The target is an EF-hand domain-containing protein from Aeromicrobium.

Target sequence: MAHLSDEHLKAAQAVVERVGAYQETAPDRDTAKELRDGMEEAGVALSDGDLATLVDAIDDRGVVDVAEVLG

Starting antibody Fv, numbered sequentially along each chain: VH: EVQLVESGGGLVQPGRSLRLSCTTSGFTFSKRHMSWFRQAPGKGLEWVGFIKTKSYGGTAEYAAFVKGRFTISRDDSRSIAYLQMTSLKPEDTAVYYCSRISFLYHANDYWGQGTLVTVSS VL: DILMTQTPLSLSVTPGQPASISCKSSQSLLIGNRFNMLYWYLQKPGQSPQLLIYEGLNRFSGVPERFSGSGSGTDFTLKIRRVEAEDVGVYYCMQNFQLPYTFGQGTKVEIK

The predicted pose of the binder on its target:
Amino acid sequence: MAHLSDEHLKAAQAVVERVGAYQETAPDRDTAKELRDGMEEAGVALSDGDLATLVDAIDDRGVVDVAEVLG
Amino acid sequence: EVQLVESGGGLVQPGRSLRLSCTTSGFTFSKRHMSWFRQAPGKGLEWVGFIKTKSYGGTAEYAAFVKGRFTISRDDSRSIAYLQMTSLKPEDTAVYYCSRISFLYHANDYWGQGTLVTVSS
Amino acid sequence: DILMTQTPLSLSVTPGQPASISCKSSQSLLIGNRFNMLYWYLQKPGQSPQLLIYEGLNRFSGVPERFSGSGSGTDFTLKIRRVEAEDVGVYYCMQNFQLPYTFGQGTKVEIK
């Protein structure tokens, strides 16, 4: 269960929007690596469990709402 | 502070080889894809190629005009990217730049100062 | 290959006046109906390129607010609201939507 500040939630959402958009364009990309690297660049720390949950959601649906998926 | 410094440029005869280095600091080099660009004197910018991180396979992509003659490599332990150029032609005369790539925006956000390669007899 | 066409190729501007540069791509740069893979760079005299605008719209860190990007798909514009002497140089658009990555021809901005 993620407890992100509003600022971190916005940053995480920006990462997910870009990773998800790229997945639509290049479905053989490594979503998990891109998500982890993107979150690190954005300064957002997520647990491995939260990252895995987002990866599954992105692989399934593309761009997702972070607050909804982790909420 | 992020720094990229290209070196290894100079005057070289057609048909010869030259290796350029991009020495970096101020960021975790092993986690960044790296690009090479060039600019002939008085001309516009031109993409040469990029190399992915080793975690993304360490593979490189190249522009058509240099494929088969140029090889991009990286040394993560020294934080250096390389451009190995062979079979150089006069049209390869340019300032060569390295640049790092942002993961989020896929942008070349920081560039080195460039190194001049002149291919002439 | 995606052809990137800039207009004008040269622009002479009185300080304090606006400048506008067009970049048109031969195909859409929009991914996921969300982001354009379009970037603006400035190369000041004697310097390496520096990133100004990413994703067609967003100013890079440290870029003055007088710079703005607009457009989507195939048509993009860089605007400088009030040109200053330090803004002289050559402006390039670039796409990385697909390989090979390509630039526009450049737009040289001068002070008159």
């Amino acid at each position: 269960m993620a407890h992100l500040s509003d600022e971190h939630l916005k940053a995480a959402q920006a990462v997910v929007e870009r990773v998800g958009a790229y997945q639509e364009t290049a479905p053989d990309r490594d979503t998990a690596k891109e998500l982890r690297d993107g979150m690190e660049e954005a300064g957002v720390a997520l647990s491995d469990g939260d990252l895995a949950t987002l990866v599954d959601a992105i692989d399934d649906r593309g761009v997702v709402d972070v607050a909804e998926v982790l909420g | 502070e992020v720094q990229l410094v290209e070196s290894g440029g100079g005057l070289v005869q057609p048909g010869r080889s030259l290796r350029l280095s991009c020495t970096t600091s101020g960021f975790t080099f092993s986690k960044r894809h790296m690009s090479w660009f060039r600019q002939a004197p008085g001309k516009g910018l031109e993409w040469v190629g990029f190399i992915k991180t080793k975690s993304y396979g360490g593979t490189a992509e190249y522009a058509a005009f240099v494929k088969g003659r140029f090889t991009i490599s990286r040394d993560d332990s020294r934080s250096i990217a390389y451009l190995q150029m062979t079979s150089l032609k006069p049209e390869d005369t340019a300032v060569y730049y390295c640049s790092r790539i942002s993961f989020l925006y896929h942008a070349n956000d920081y560039w080195g100062q460039g190194t001049l390669v002149t291919v002439s007899s | 290959d995606i052809l990137m066409t800039q207009t004008p190729l040269s622009l002479s501007v009185t300080p304090g006046q606006p400048a506008s540069i067009s970049c048109k791509s031969s195909q859409s740069l929009l991914i996921g109906n969300r982001f354009n893979m379009l970037y603006w760079y400035l190369q000041k005299p004697g310097q390496s390129p520096q990133l100004l605008i990413y994703e067609g719209l967003n100013r890079f860190s440290g870029v003055p607010e007088r710079f703005s990007g607009s457009g989507s798909g195939t048509d993009f514009t860089l605007k400088i609201r009030r040109v200053e002497a330090e803004d002289v140089g050559v402006y390039y658009c670039m796409q990385n939507f697909q390989l090979p990555y390509t630039f526009g021809q450049g737009t040289k901005v001068e002070i008159k």

All structures and binding changes here are computed from predicted interfaces, not measured.

The first mutant carries heavy-chain L104Y, in CDR-H3. Leu104 rests against the target's Val15, and its backbone hydrogen-bonds to the target's Glu41. The mutant scores below the parent, here the starting design, and is dropped. The model cannot place it reliably, so we have no new contacts to read. The larger ring may be hard to accommodate with the loop as it stands.

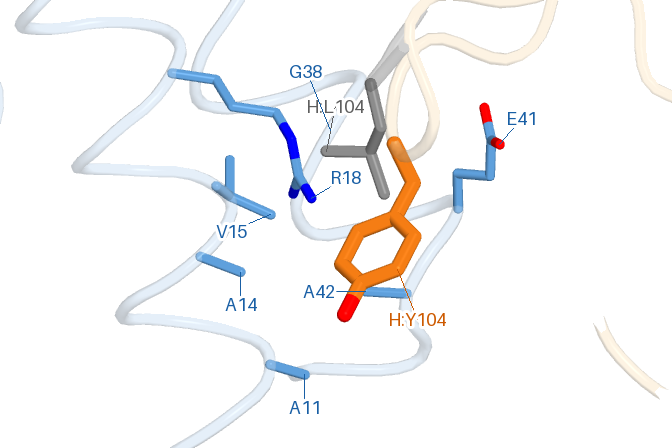
Heavy-chain L104Y near the target's Val15, Arg18 and Glu41, with the old side chain in gray, the new one in orange and target residues in blue. These views use one predicted model apiece and draw its polar contacts as dashes; a bond that most other predictions lack is treated as absent in the text.

The next mutant pairs heavy-chain L104Y with light-chain L57I. Leu57, in CDR-L2, has no consistent contact with the target. Computed binding goes down, and the parent stays. The pose is again uncertain. Rearranging an aliphatic side chain away from the interface apparently does not offset the tyrosine.

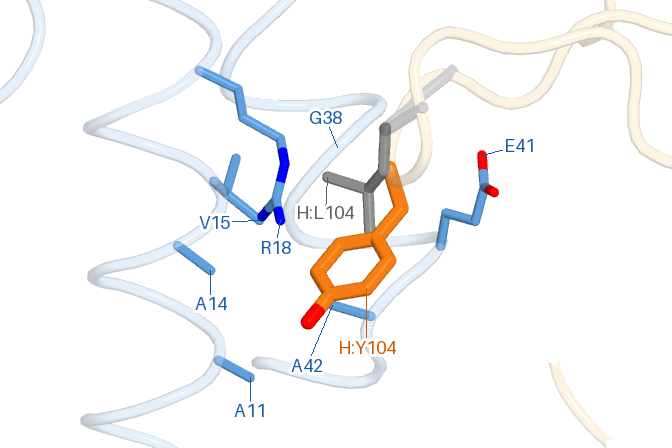
Heavy-chain L104Y among the target's Ala14, Val15, Arg18 and Glu41.

Now take heavy-chain H106M with light-chain F35S. His106 lies against the target's Tyr22, while Phe35, in CDR-L1, covers its Glu17, Arg18 and Ala21. The pair is predicted to be strongly deleterious, and no dependable complex emerges. Both edits remove a ring from the same helical face, and serine is far too small to cover what phenylalanine did. Lost packing is a likely cause, though we cannot divide the blame.

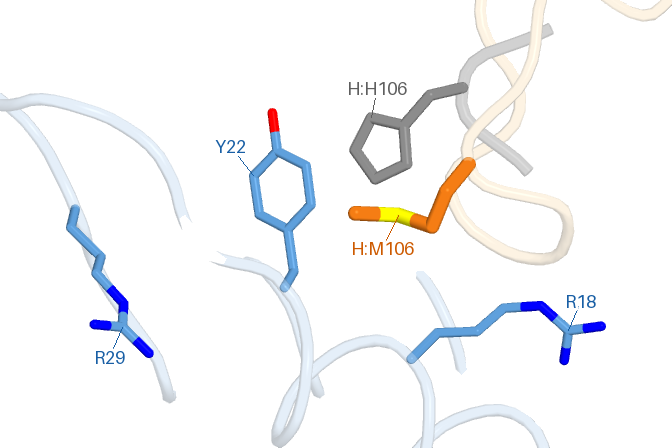
Heavy-chain H106M beside the target's Arg18, Tyr22 and Arg29.

Heavy-chain Y105F comes next, together with light-chain G32N, R34K and M37P. In the parent, Tyr105 leans on the target's Arg18, Gly32 grazes Ala21, Glu24 and Thr25, Arg34 touches Val63, and Met37 meets Tyr22. This mutant scores below the parent. Phe105 keeps the Arg18 contact, Asn32 settles against Ala21, and Lys34 forms a salt bridge with Glu17. However, Pro37 hardly reaches Tyr22, and heavy-chain Arg32 loses its salt bridge to the target's Glu41. The losses may outweigh the new ion pair, but no single edit can be held responsible.

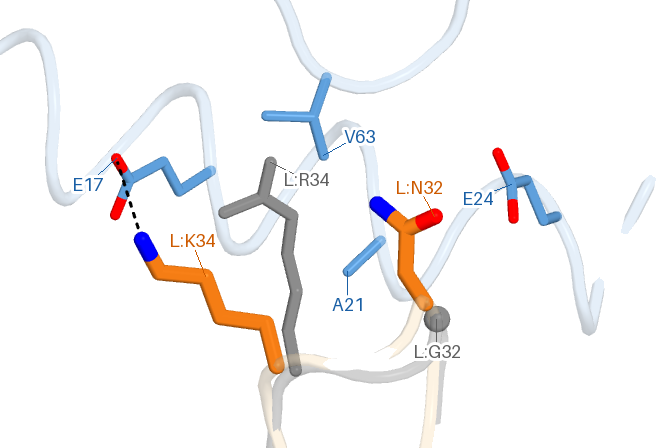
Light-chain G32N and R34K with the target's Glu17, Ala21, Glu24 and Val63.

Consider heavy-chain S55I, in CDR-H2, where Ser55 makes a backbone hydrogen bond to the target's Lys33. Computed binding goes down. Ile55 keeps that bond and adds side-chain contact with Lys33, so the contacts do not explain the result. Perhaps a bulky, wholly nonpolar group suits this charged neighbourhood poorly.

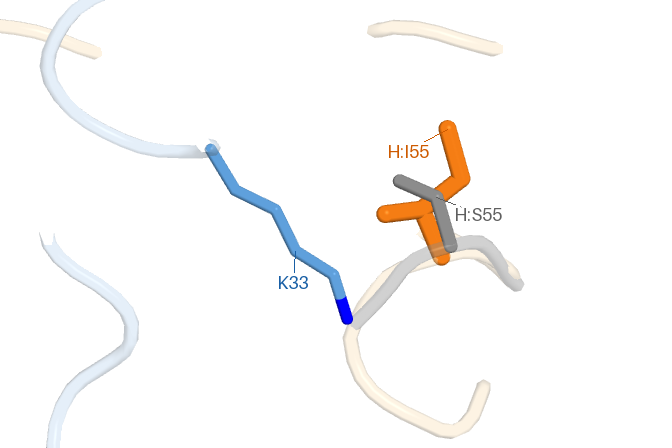
Heavy-chain S55I next to the target's Lys33.

Heavy-chain S102A and F103Y change adjacent CDR-H3 residues. Ser102 hydrogen-bonds to the target's Glu41, while Phe103 lies against Asp37 and bonds to Glu41 through its backbone. The combination is predicted to be deleterious, and its placement on the target is unclear. Alanine has no hydroxyl to offer the carboxylate, which is a plausible cost, although the added hydroxyl at 103 could also contribute.

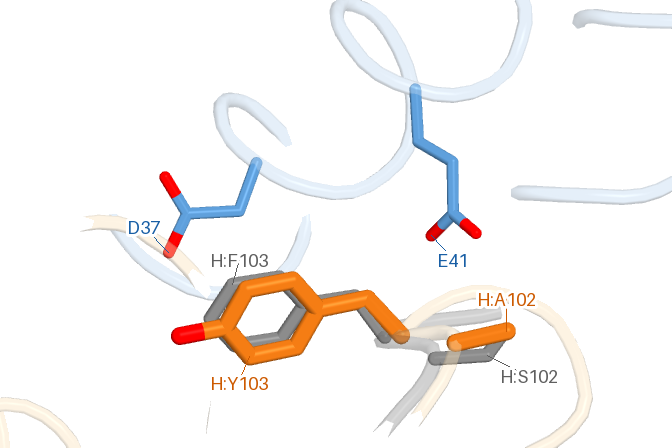
Heavy-chain S102A and F103Y facing the target's Asp37 and Glu41.

Heavy-chain F103G removes the side chain that lies against the target's Asp37. The mutant scores below the parent. The backbone bond to Glu41 survives, but the Asp37 packing disappears, as does the hydrogen bond from heavy-chain Tyr56 to Asp37. A side chain at 103 therefore seems to support its neighbours as well as cover the target. Glycine may also loosen the loop.

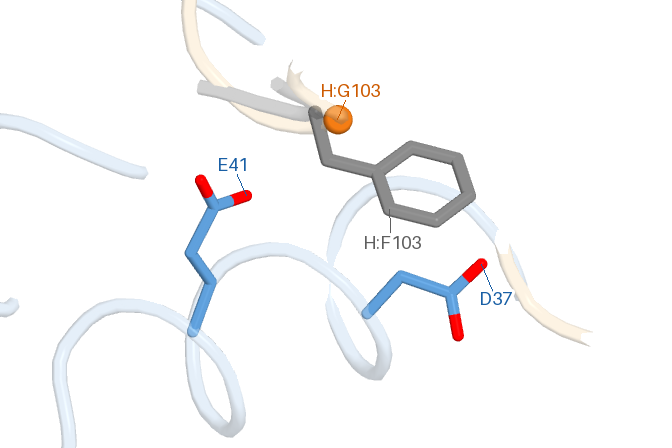
Heavy-chain F103G with the target's Asp37 and Glu41.

The next edits are heavy-chain R32P and Y56N. Arg32, in CDR-H1, forms the salt bridge with the target's Glu41. Tyr56 lies along Lys33 and Glu34, hydrogen-bonds to their backbone, and also bonds to Asp37. Computed binding falls sharply, and the model finds no convincing arrangement. Proline cannot replace the charge, and asparagine lacks tyrosine's reach and flat surface, so either edit could be costly.

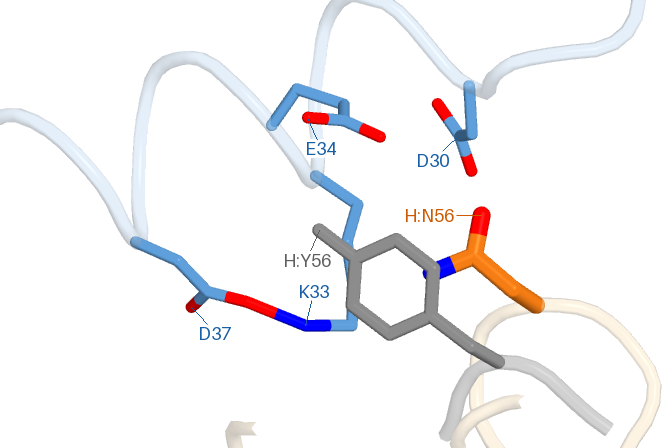
Heavy-chain Y56N near the target's Asp30, Lys33, Glu34 and Asp37.

Heavy-chain Y56D alters that same tyrosine alone, with its contacts to the target's Lys33, Glu34 and Asp37. The mutant scores far below the parent and has no trustworthy pose. Aspartate brings a negative charge toward two acidic residues. Since the mutant with neutral asparagine also fares badly, losing the ring and its hydroxyl may be the shared problem.

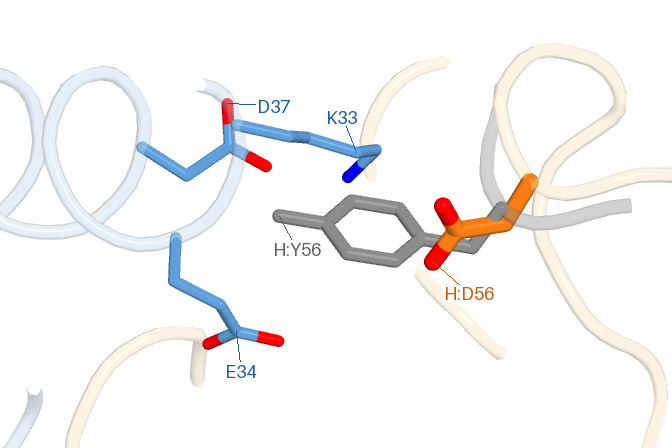
Heavy-chain Y56D beside the target's Lys33, Glu34 and Asp37.

Now combine heavy-chain S55T, F103M, Y105F and N108P. Ser55 bonds to the target's Lys33, Phe103 engages Asp37 and Glu41, Tyr105 touches Arg18, and Asn108 makes no regular contact. The set is predicted to be beneficial, and this mutant becomes the parent.

Thr55 keeps the backbone bond and adds packing against Lys33. Met103 preserves both of phenylalanine's interactions, suggesting that the position needs bulk but not necessarily a ring. Phe105 leaves Arg18 and only brushes Tyr22, while Pro108 stays clear of the target. Elsewhere, light-chain Glu55 now nestles against its salt-bridge partner, the target's Arg18, and heavy-chain Asp109 sits near Glu41, a potentially repulsive pairing. CDR-H3 may have settled differently, but the credit belongs to the edits as a group.

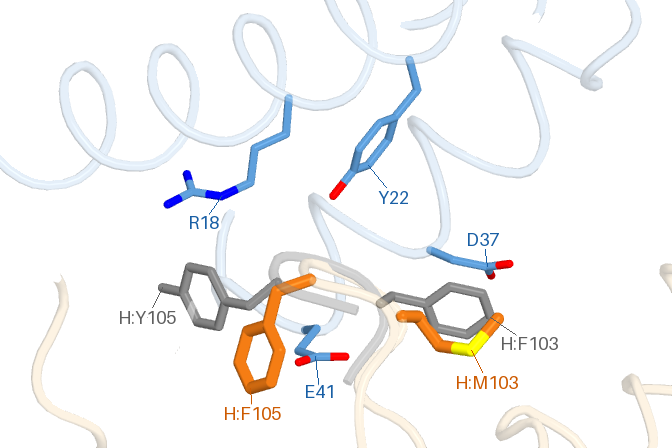
Heavy-chain F103M and Y105F with the target's Arg18, Tyr22, Asp37 and Glu41.

The next mutant applies heavy-chain L104Y to this parent, in which Leu104 touches the target's Val15, Arg18 and Glu41. Computed binding goes up, and the edit is carried forward. Tyr104 keeps those contacts, extends to Ala14 and hydrogen-bonds to Arg18. The same edit was predicted to be deleterious in the starting design, so its value depends on context. The changes around it in CDR-H3 may have positioned the ring to fit between the target's helices.

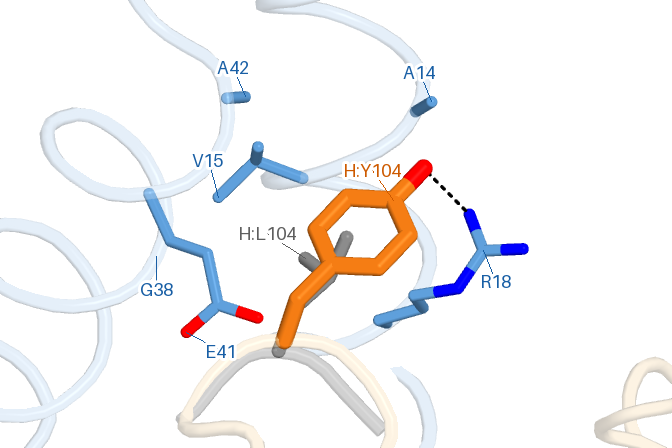
Heavy-chain L104Y surrounded by the target's Ala14, Val15, Arg18 and Glu41.

Heavy-chain M34I alters a CDR-H1 residue with no lasting target contact. The edit is predicted to be neutral and is not kept. Ile34 likewise stays away from the target, and one hydrophobic side chain presumably serves about as well as the other.

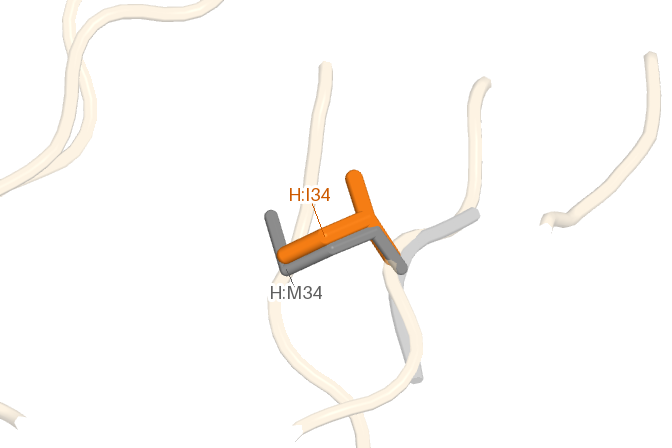
Heavy-chain M34I, with no target residue close enough to be drawn.

Next come heavy-chain F29L, in CDR-H1, and light-chain Y101P, in CDR-L3. Neither original residue engages the target consistently. The mutant scores above the parent and replaces it. The new residues make no regular contact either, but heavy-chain Tyr104 gains a backbone hydrogen bond to the target's Glu41. The effect is probably indirect, perhaps through the way the loops support CDR-H3, and we cannot tell which edit matters.

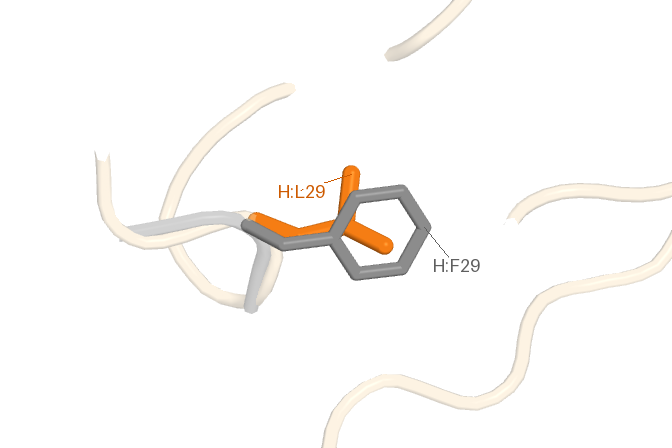
Heavy-chain F29L, with no target residue near enough to appear.

Light-chain I31Y and G32L both enlarge CDR-L1 residues. Ile31 rests on the target's Tyr22 and Thr25, and Gly32 skims Ala21, Glu24 and Thr25. The mutant scores far below the parent, with no reliable binding geometry. The added bulk may crowd the helix, or the loop may need a backbone shape that glycine adopts most easily.

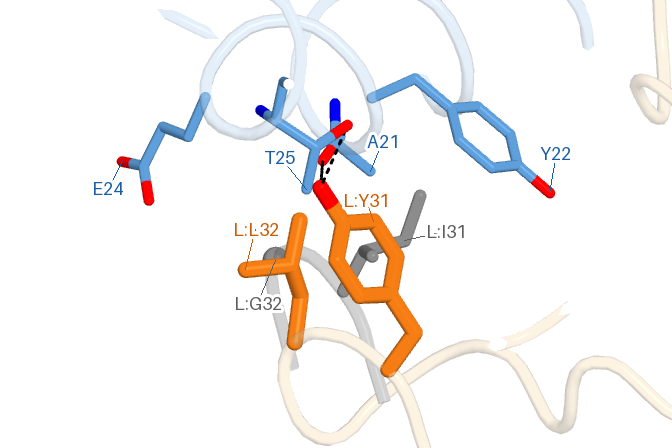
Light-chain I31Y and G32L opposite the target's Ala21, Tyr22, Glu24 and Thr25.

Now pair heavy-chain T55S with light-chain G32Y. Thr55 has both a backbone bond and side-chain contact with the target's Lys33, while Gly32 lies lightly over Ala21, Glu24 and Thr25. Computed binding goes down, so the parent stays. Ser55 retains the bond but loses the packing. Tyr32 lies against Ala21, Glu24 and Val63, and hydrogen-bonds to the Val63 backbone. A large residue can thus be modelled here, yet its new contacts bring no net gain. Loop strain, the loss of threonine's methyl group, or both may be responsible.

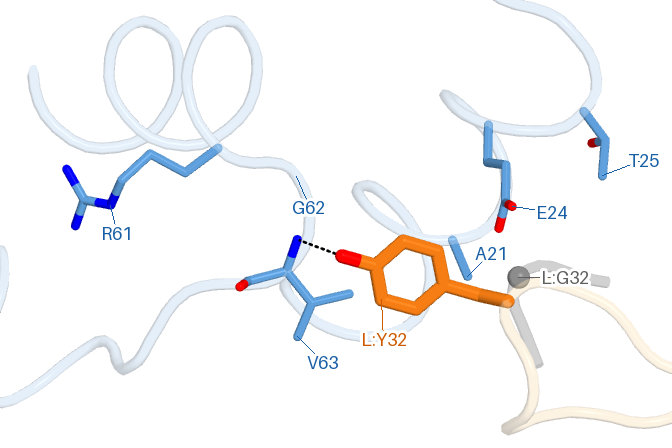
Light-chain G32Y with the target's Ala21, Glu24, Thr25 and Val63.

The best design overall carries heavy-chain F29L, S55T, F103M, L104Y, Y105F and N108P, plus light-chain Y101P. It scores far above the starting design, and its interface is predicted with confidence.

Final sequence: VH: EVQLVESGGGLVQPGRSLRLSCTTSGFTLSKRHMSWFRQAPGKGLEWVGFIKTKTYGGTAEYAAFVKGRFTISRDDSRSIAYLQMTSLKPEDTAVYYCSRISMYFHAPDYWGQGTLVTVSS VL: DILMTQTPLSLSVTPGQPASISCKSSQSLLIGNRFNMLYWYLQKPGQSPQLLIYEGLNRFSGVPERFSGSGSGTDFTLKIRRVEAEDVGVYYCMQNFQLPPTFGQGTKVEIK

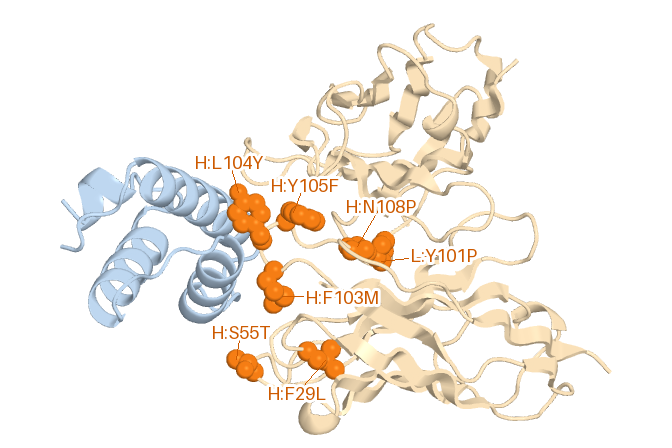
The final complex, with the target in pale blue, the binder in pale orange and side chains that differ from the start as orange spheres.

What does this target want from a binder? At its acidic patch, the predictions favor positive charges and hydrogen-bond donors. Heavy-chain Lys31 pairs with Glu40, while Arg32, the Ser102 hydroxyl and the backbone at 103 and 104 converge on Glu41. They also favor tyrosine at heavy-chain 56, along the target's Lys33, Glu34 and Asp37, supported by a substantial nonpolar residue at 103. At heavy-chain 55, the best design has a small threonine, whereas isoleucine is disfavored. Tyrosine at 104 is favored for reaching the target's Ala14, Val15 and Arg18, but only in the edited background.

On the light chain, the predictions favor keeping Phe35 and Ile31 against the helix running from the target's Glu17 to Thr25. The best design also keeps light-chain Glu55 paired with the target's Arg18, and Arg34 against Ala21 and Val63. Avoid short polar or acidic residues at heavy-chain 56 and glycine at heavy-chain 103. Be wary of replacing light-chain Gly32, since every mutant that does so scores below its parent, although each carries other edits too. Added contacts alone do not ensure better computed binding, and an edit rejected in one parent can be favored in another.